# Mutating a minibinder against glutaconyl-CoA decarboxylase subunit gamma

The target is the gamma subunit of glutaconyl-CoA decarboxylase from Moorellaceae. Its site combines beta strands with loops rich in nonpolar residues.

Target sequence: MKTYIIHVNGQRFEVTVEEKKEGPAVRKEAAPVTAIPMPSEPPAAVQGPPSSSKAAAGNGNIVTAPLPGKVVSVKVKAGAPVRKGQVLMVLEAMKMENEIVAAADGKVAEIYVGEGSSVNVGQPLLKVE

Starting binder, 91 residues: DFYAKMLMKEILRTRDEIIKYLEKLFDFIDSGNEDKKKREEIIREIEKLLDEFERLLNKMKKSGKFSENDIVNLEISLSIYKKNFKKLKAQ

Computed backbone of the complex, before any changes:
């Protein structure tokens, strides 16, 4: 198995080259009772679509932070309908407010951060399904 | 697919550099530093990085190997980086 060099900044993940094809559509979490989800996630510090920030794993559209910063306000609630381009929350970075918008139409399935939270780039903010 | 992994790796690396240089420009301006030569150097680097990000994103879109959600998230990020850059340059 060859890995990629990826490396970089120290926090990339990398994938083993074996990628698991997305063909399986595992949104059904075939084995939810295995206690893998929590301990097997490479600690919670690494969040990113490719390496399964497990909390954000699963189907649906994950909205991620484009910049590191602090959540100033959250404009939506779990269960609320949203449209592509709709402002979901406001993030402060570099003393500027940045509106985080929905990547696709849908409904807010889960919100992972709250007002006042600090977030890193690429960190999942909420899931739209 | 190795090519798709390379494209994703490169655009994320470019993203991290854009953020780094935007923060650097912000700190430069916020501290009141008046070295215009240095400021211009930082600005040129951000311009270069934004062009590279957009170029990589176009390659990712043409490849057809990335989900629409991933592409749109990256497009939204680019828009935010350009907006922040424009605001910082105007100061």

All structures and binding effects described here are computed, not measured.

The binder's first helix lies against target Leu67, Pro68, Met94, Lys95 and Val121. Its third helix reaches from target Asn61 past Pro66 to Met96. Each candidate is made from, and compared with, the current lead, initially the starting binder.

## L22P/I76Y

Problem: What happens with proline in helix 1 and tyrosine in helix 3?

Solution: Predicted affinity decreases. Binder Tyr76 keeps isoleucine's contact with target Val101, adding Ile100 and a hydrogen bond to the Glu99 backbone. Binder position 22 still touches target Met94, but proline's tendency to break helices may outweigh those gains.

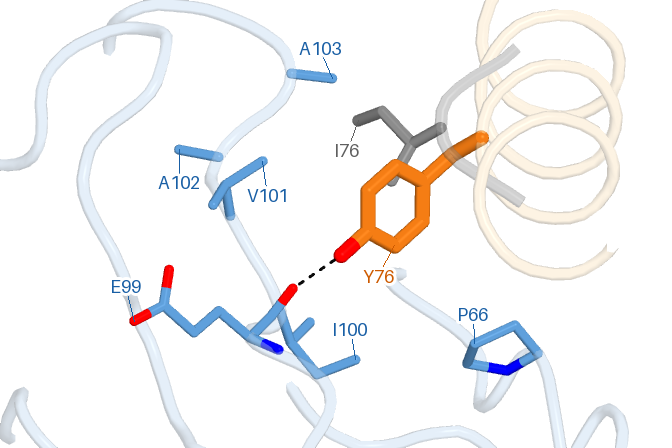
I76Y near target Glu99, Ile100 and Val101, with the old side chain gray, the new one orange and target residues blue. Each close-up shows one of several predicted models, with close polar atoms joined by dashes; some don't hold up in repeat predictions, and the text doesn't count them.

## I80L/N84Y

Problem: How does helix 3 respond to leucine and tyrosine a turn apart?

Solution: The candidate is predicted to bind worse. Binder Tyr84 retains asparagine's partners, adding target Leu67 and a hydrogen bond to the Ala93 backbone. However, binder position 80 loses target Leu67, and binder Ile76 loses target Val101. Either mutation could be responsible.

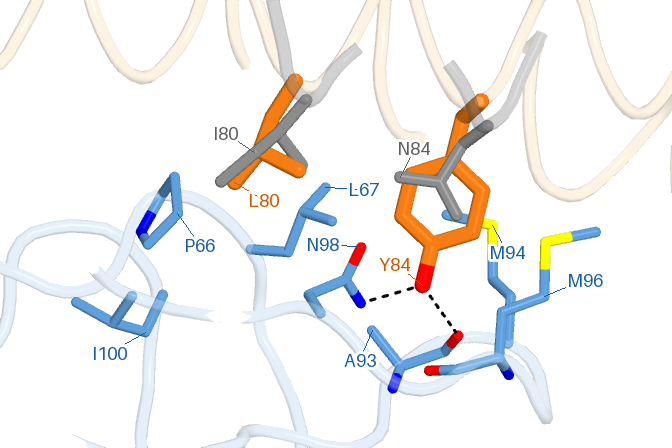
I80L/N84Y among target Pro66, Leu67, Ala93 and Asn98.

## F26N/Y81F

Problem: What follows from removing one ring and another ring's hydroxyl?

Solution: Predicted affinity is about the same, so the lead stays. Binder position 26 loses target Lys95, and position 81 loses its packing and hydrogen bond with target Pro66. New hydrogen bonds from binder Asn69 and Asn73 to the target backbone may compensate.

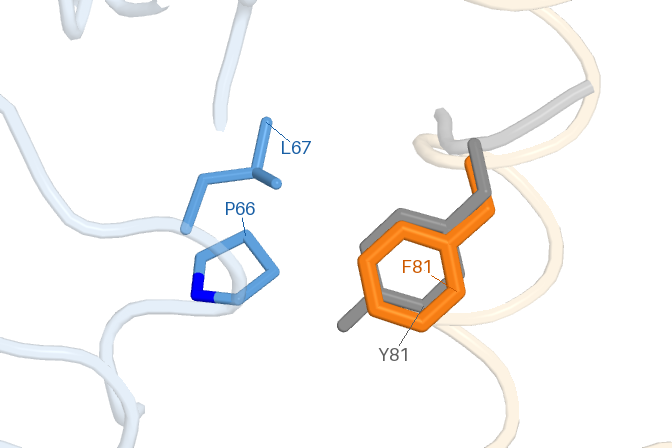
Y81F beside target Pro66 and Leu67.

## R15E/N69Q

Problem: What if a charge is reversed and an amide side chain lengthened?

Solution: The pair is predicted to destabilize the complex. Binder Glu15 gives up arginine's contact with target Val121, and binder Ile19 loses target Pro68. Binder position 69 trades target Asn61 for Gly60 and Ala104. Looser packing along helix 1 is a possible cause.

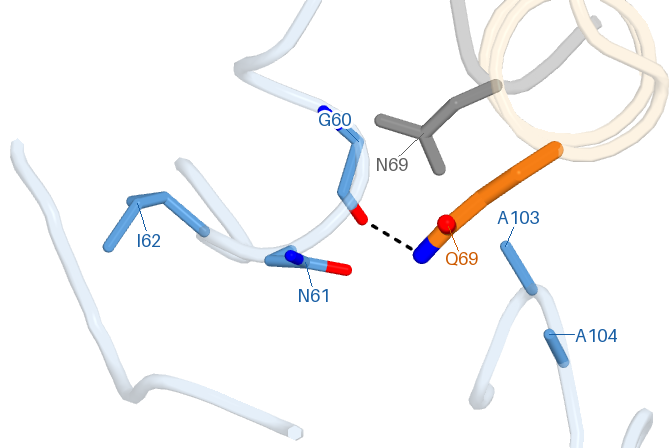
N69Q near target Gly60, Asn61 and Ala104.

## R15M/F26I

Problem: How do methionine and isoleucine fare on helix 1?

Solution: Predicted affinity falls. Binder Met15 only grazes target Val121, where arginine rests, and binder Ile26 keeps target Met94 but loses Lys95. The binder also shifts, suggesting that the shorter side chains seat it differently.

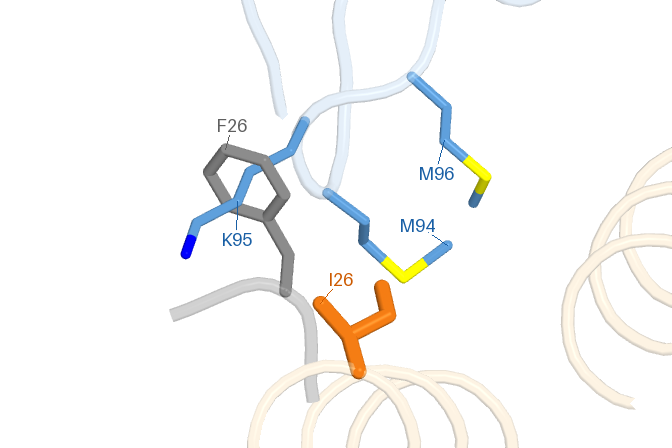
F26I beside target Met94, Lys95 and Met96.

## I19E

Problem: What does a negative charge do at binder position 19?

Solution: Predicted affinity decreases sharply. Glutamate touches the same target residues as isoleucine: Leu67, Pro68 and Val121. All are nonpolar, so the likely cost is stripping water from a carboxylate that receives no charged partner in return.

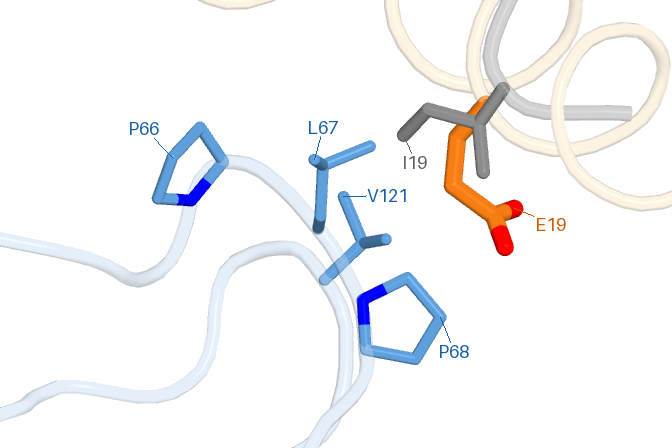
I19E among target Leu67, Pro68 and Val121.

## F26I/I80Y

Problem: What if helix 1 loses a ring while helix 3 gains one?

Solution: Binding is predicted to be worse. Binder Ile26 keeps phenylalanine's partners this time. Binder Tyr80 leaves target Leu67, reaching Ile100 and hydrogen-bonding to the Glu99 backbone. Contacts rearrange along helix 3, perhaps to accommodate the ring.

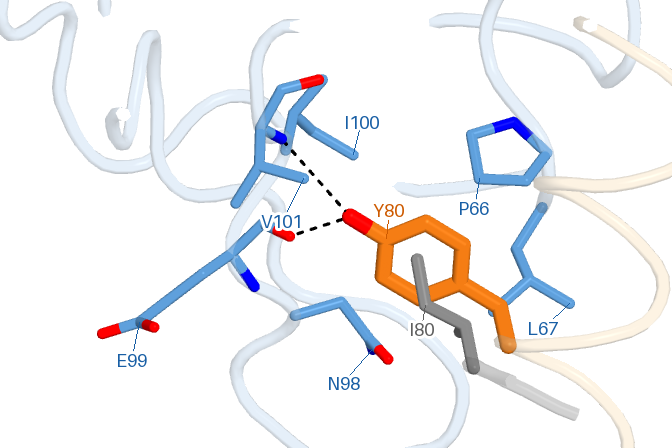
I80Y near target Leu67, Glu99 and Ile100.

## K9L/N84Y

Problem: How does binder Tyr84 behave when paired with leucine at position 9?

Solution: This pairing is also predicted to bind worse. Binder Leu9 meets target Ile6, where lysine has no lasting partner. Binder Tyr84 adds hydrogen bonds to the target backbone at Ala93 and Met96, but the binder moves and loses target Val101. Both Tyr84 candidates cast suspicion on its bulk, though neither isolates it.

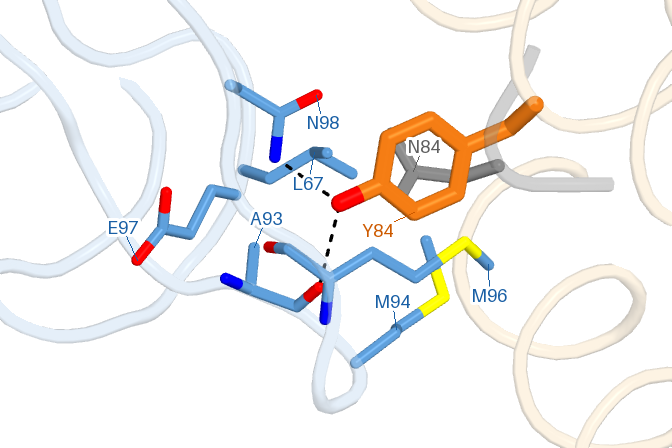
N84Y among target Ala93, Met96 and Asn98.

## R13S/R15E

Problem: What comes of replacing two arginines on helix 1?

Solution: Predicted affinity drops. Binder position 13 has no persistent target contact in either form, while position 15 again loses target Val121. Arginine's long hydrocarbon stem may supply useful packing, although the altered charge could also matter.

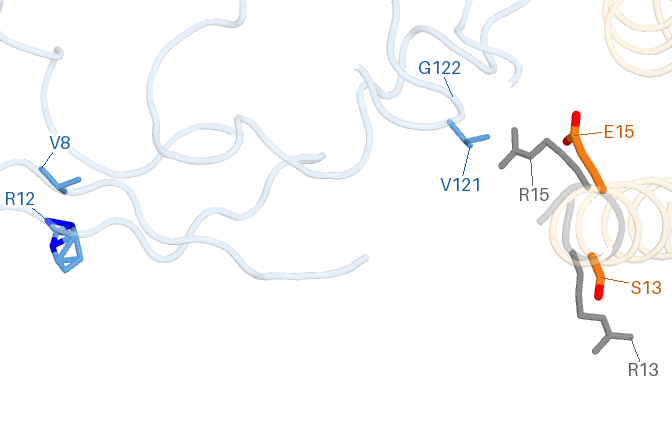
R13S/R15E with target Val121 and Gly122.

## K9F/I19M

Problem: What do phenylalanine and an unbranched methionine bring to helix 1?

Solution: They are predicted to destabilize the complex. Binder position 9 stays unengaged. Binder Met19 keeps target Leu67 and Val121 but loses Pro68 as the binder repositions, hinting that shape matters here as well as hydrophobicity.

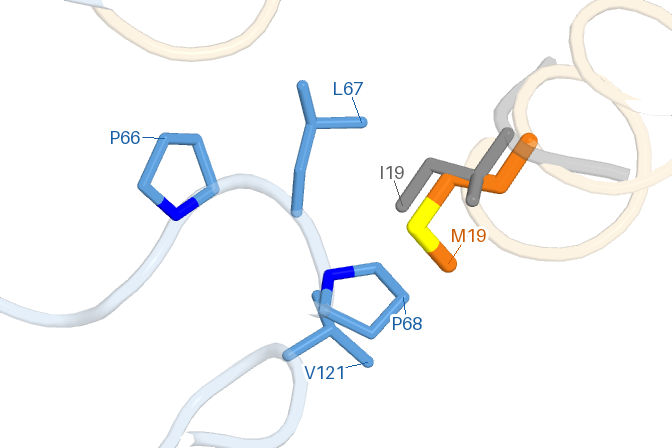
I19M beside target Leu67, Pro68 and Val121.

## D16Q/I19W

Problem: How does tryptophan fare with a nearby acid neutralized?

Solution: The candidate is predicted to bind worse. Binder Gln16 swaps a faint contact with target Val121 for Asn9. Binder Trp19 gains target Ala93 and Met94 but leaves Val121. Binder Tyr81 loses target Leu67, possibly through crowding by the indole.

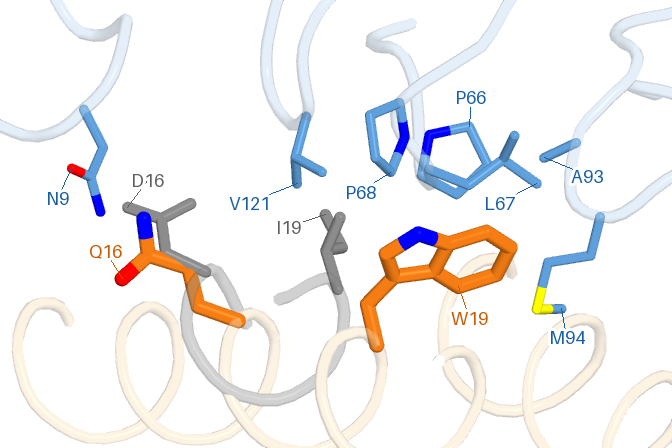
D16Q/I19W with target Asn9, Leu67, Met94 and Val121.

## E23F/S31T

Problem: What if glutamate becomes phenylalanine and serine becomes threonine?

Solution: Predicted affinity increases, and this candidate becomes the current lead. Binder Phe23 keeps glutamate's contact with target Met94 and adds Pro68. Binder position 31 remains away from the interface. A ring spanning two nonpolar residues is the likelier explanation, though the mutations are not tested separately.

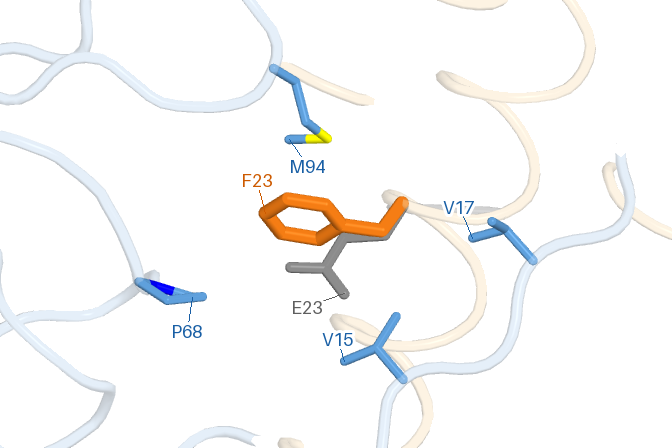
E23F near target Pro68 and Met94, with the old binder laid onto the new pose.

## F23W/Y81L

Problem: What happens when one ring grows and another gives way to leucine?

Solution: The pair is predicted to destabilize the complex. Binder Trp23 adds target Ala93 to phenylalanine's partners. Binder Leu81 keeps target Leu67 but loses Pro66, including the backbone hydrogen bond. Y81F loses those too in a neutral candidate, so the missing ring or tryptophan's bulk may matter more.

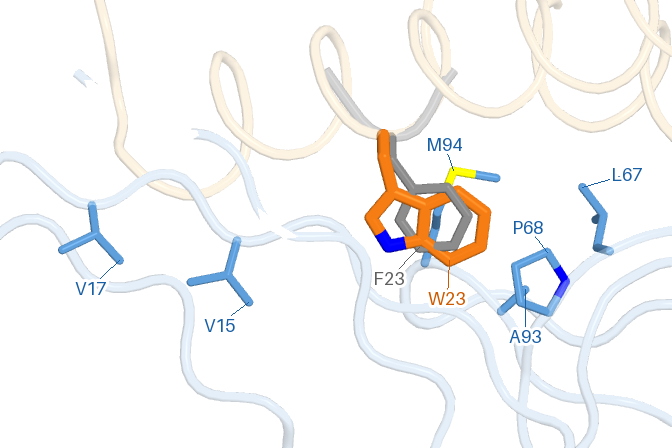
F23W beside target Pro68, Ala93 and Met94.

## D27E

Problem: What does lengthening an acidic side chain do?

Solution: Predicted affinity is essentially unchanged, and the mutation is not kept. Neither acid at binder position 27 engages the target consistently, which fits the result.

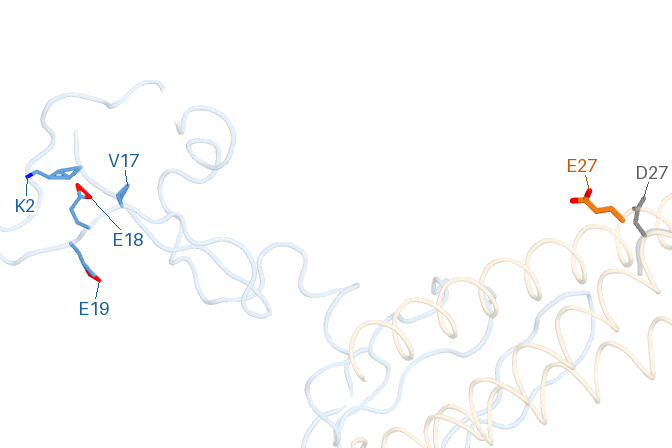
D27E with target Lys2, Val17 and Glu19.

## I76L

Problem: What follows from moving a side chain's branch point?

Solution: The candidate is predicted to bind better and becomes the current lead. Binder Ile76 rests on target Val101 and Ala103, whereas leucine only brushes Val63, Ile100 and Val101. These contacts do not explain the gain; leucine's greater preference for helices may contribute.

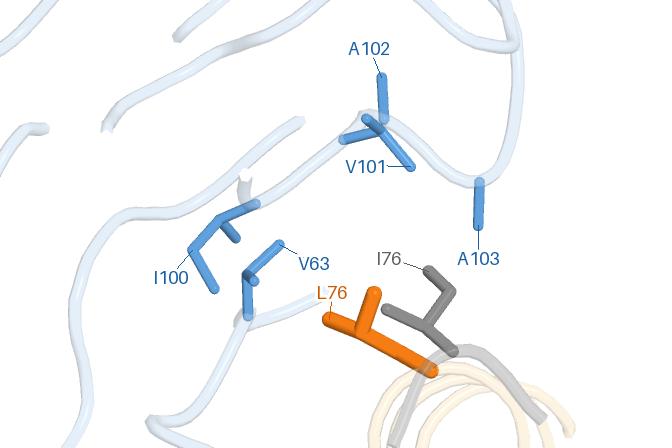
I76L among target Val63, Ile100, Val101 and Ala103.

## F26M/N69A

Problem: How do methionine and alanine compare with a ring and an amide?

Solution: Predicted affinity decreases. Binder Met26 preserves contact with target Met94 and Lys95. Binder Ala69 still touches target Asn61 but cannot make asparagine's hydrogen bond to the Ile62 backbone. That loss or methionine's flexibility could account for the decline.

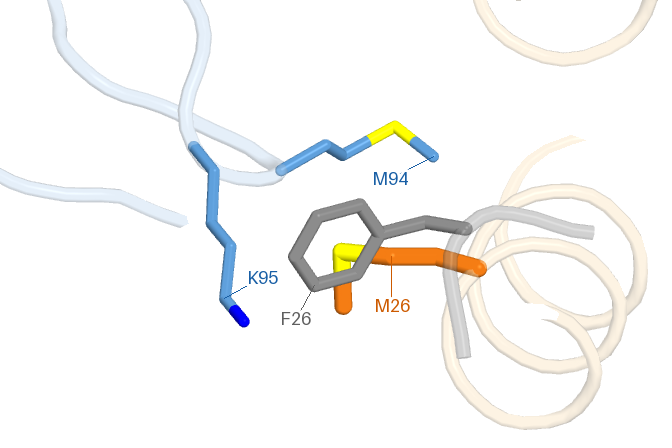
F26M beside target Met94 and Lys95.

## D1S/K83R

Problem: What do an N-terminal serine and an arginine on helix 3 change?

Solution: Together they are predicted to stabilize the complex, and both are carried forward. Binder position 1 has no stable target partner before or after. Unlike lysine, binder Arg83 lightly touches target Glu99. Charge attraction is plausible, but so faint a contact leaves the cause uncertain.

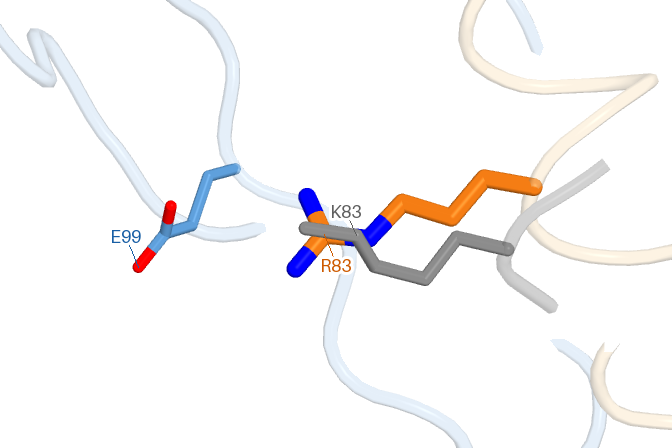
K83R near target Glu99.

## D1S/E23F/S31T/I76L/K83R

The best design combines these mutations and is predicted to bind far better than the start, with a confidently modelled interface.

Final sequence: SFYAKMLMKEILRTRDEIIKYLFKLFDFIDTGNEDKKKREEIIREIEKLLDEFERLLNKMKKSGKFSENDIVNLELSLSIYKRNFKKLKAQ

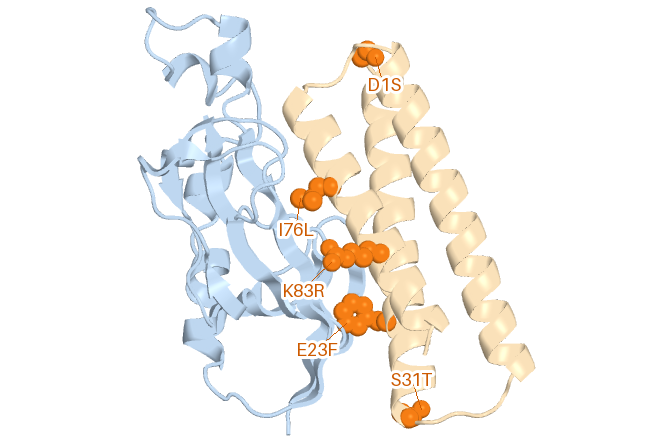
The final complex, with the target pale blue, the binder pale orange and side chains that differ from the start as orange spheres.

## What this target wants from a binder

On binder helix 1, the predictions favor nonpolar side chains fitted to the target's loops: Ile19 against target Leu67, Pro68 and Val121, and Phe23 across target Pro68 and Met94. Binder Leu22 and Phe26 also cover that methionine, flanked by Arg15 on target Val121 and a salt bridge from binder Asp30 to target Lys95.

On binder helix 3, they favor leucine at 76 and retain Ile80 and Tyr81 against target Pro66 and Leu67. Small amides supply hydrogen bonds: binder Asn69 and Asn73 to the target's strand backbone, and binder Asn84 to target Asn98. Binder Lys87 and Leu88 cover target Met96.

The clearest thing to avoid is negative charge at binder position 19. Paired mutations also argue, less directly, against methionine or tryptophan there, glutamate at 15, proline at 22, and tyrosine at 80 or 84. Extra contacts alone do not ensure higher predicted affinity.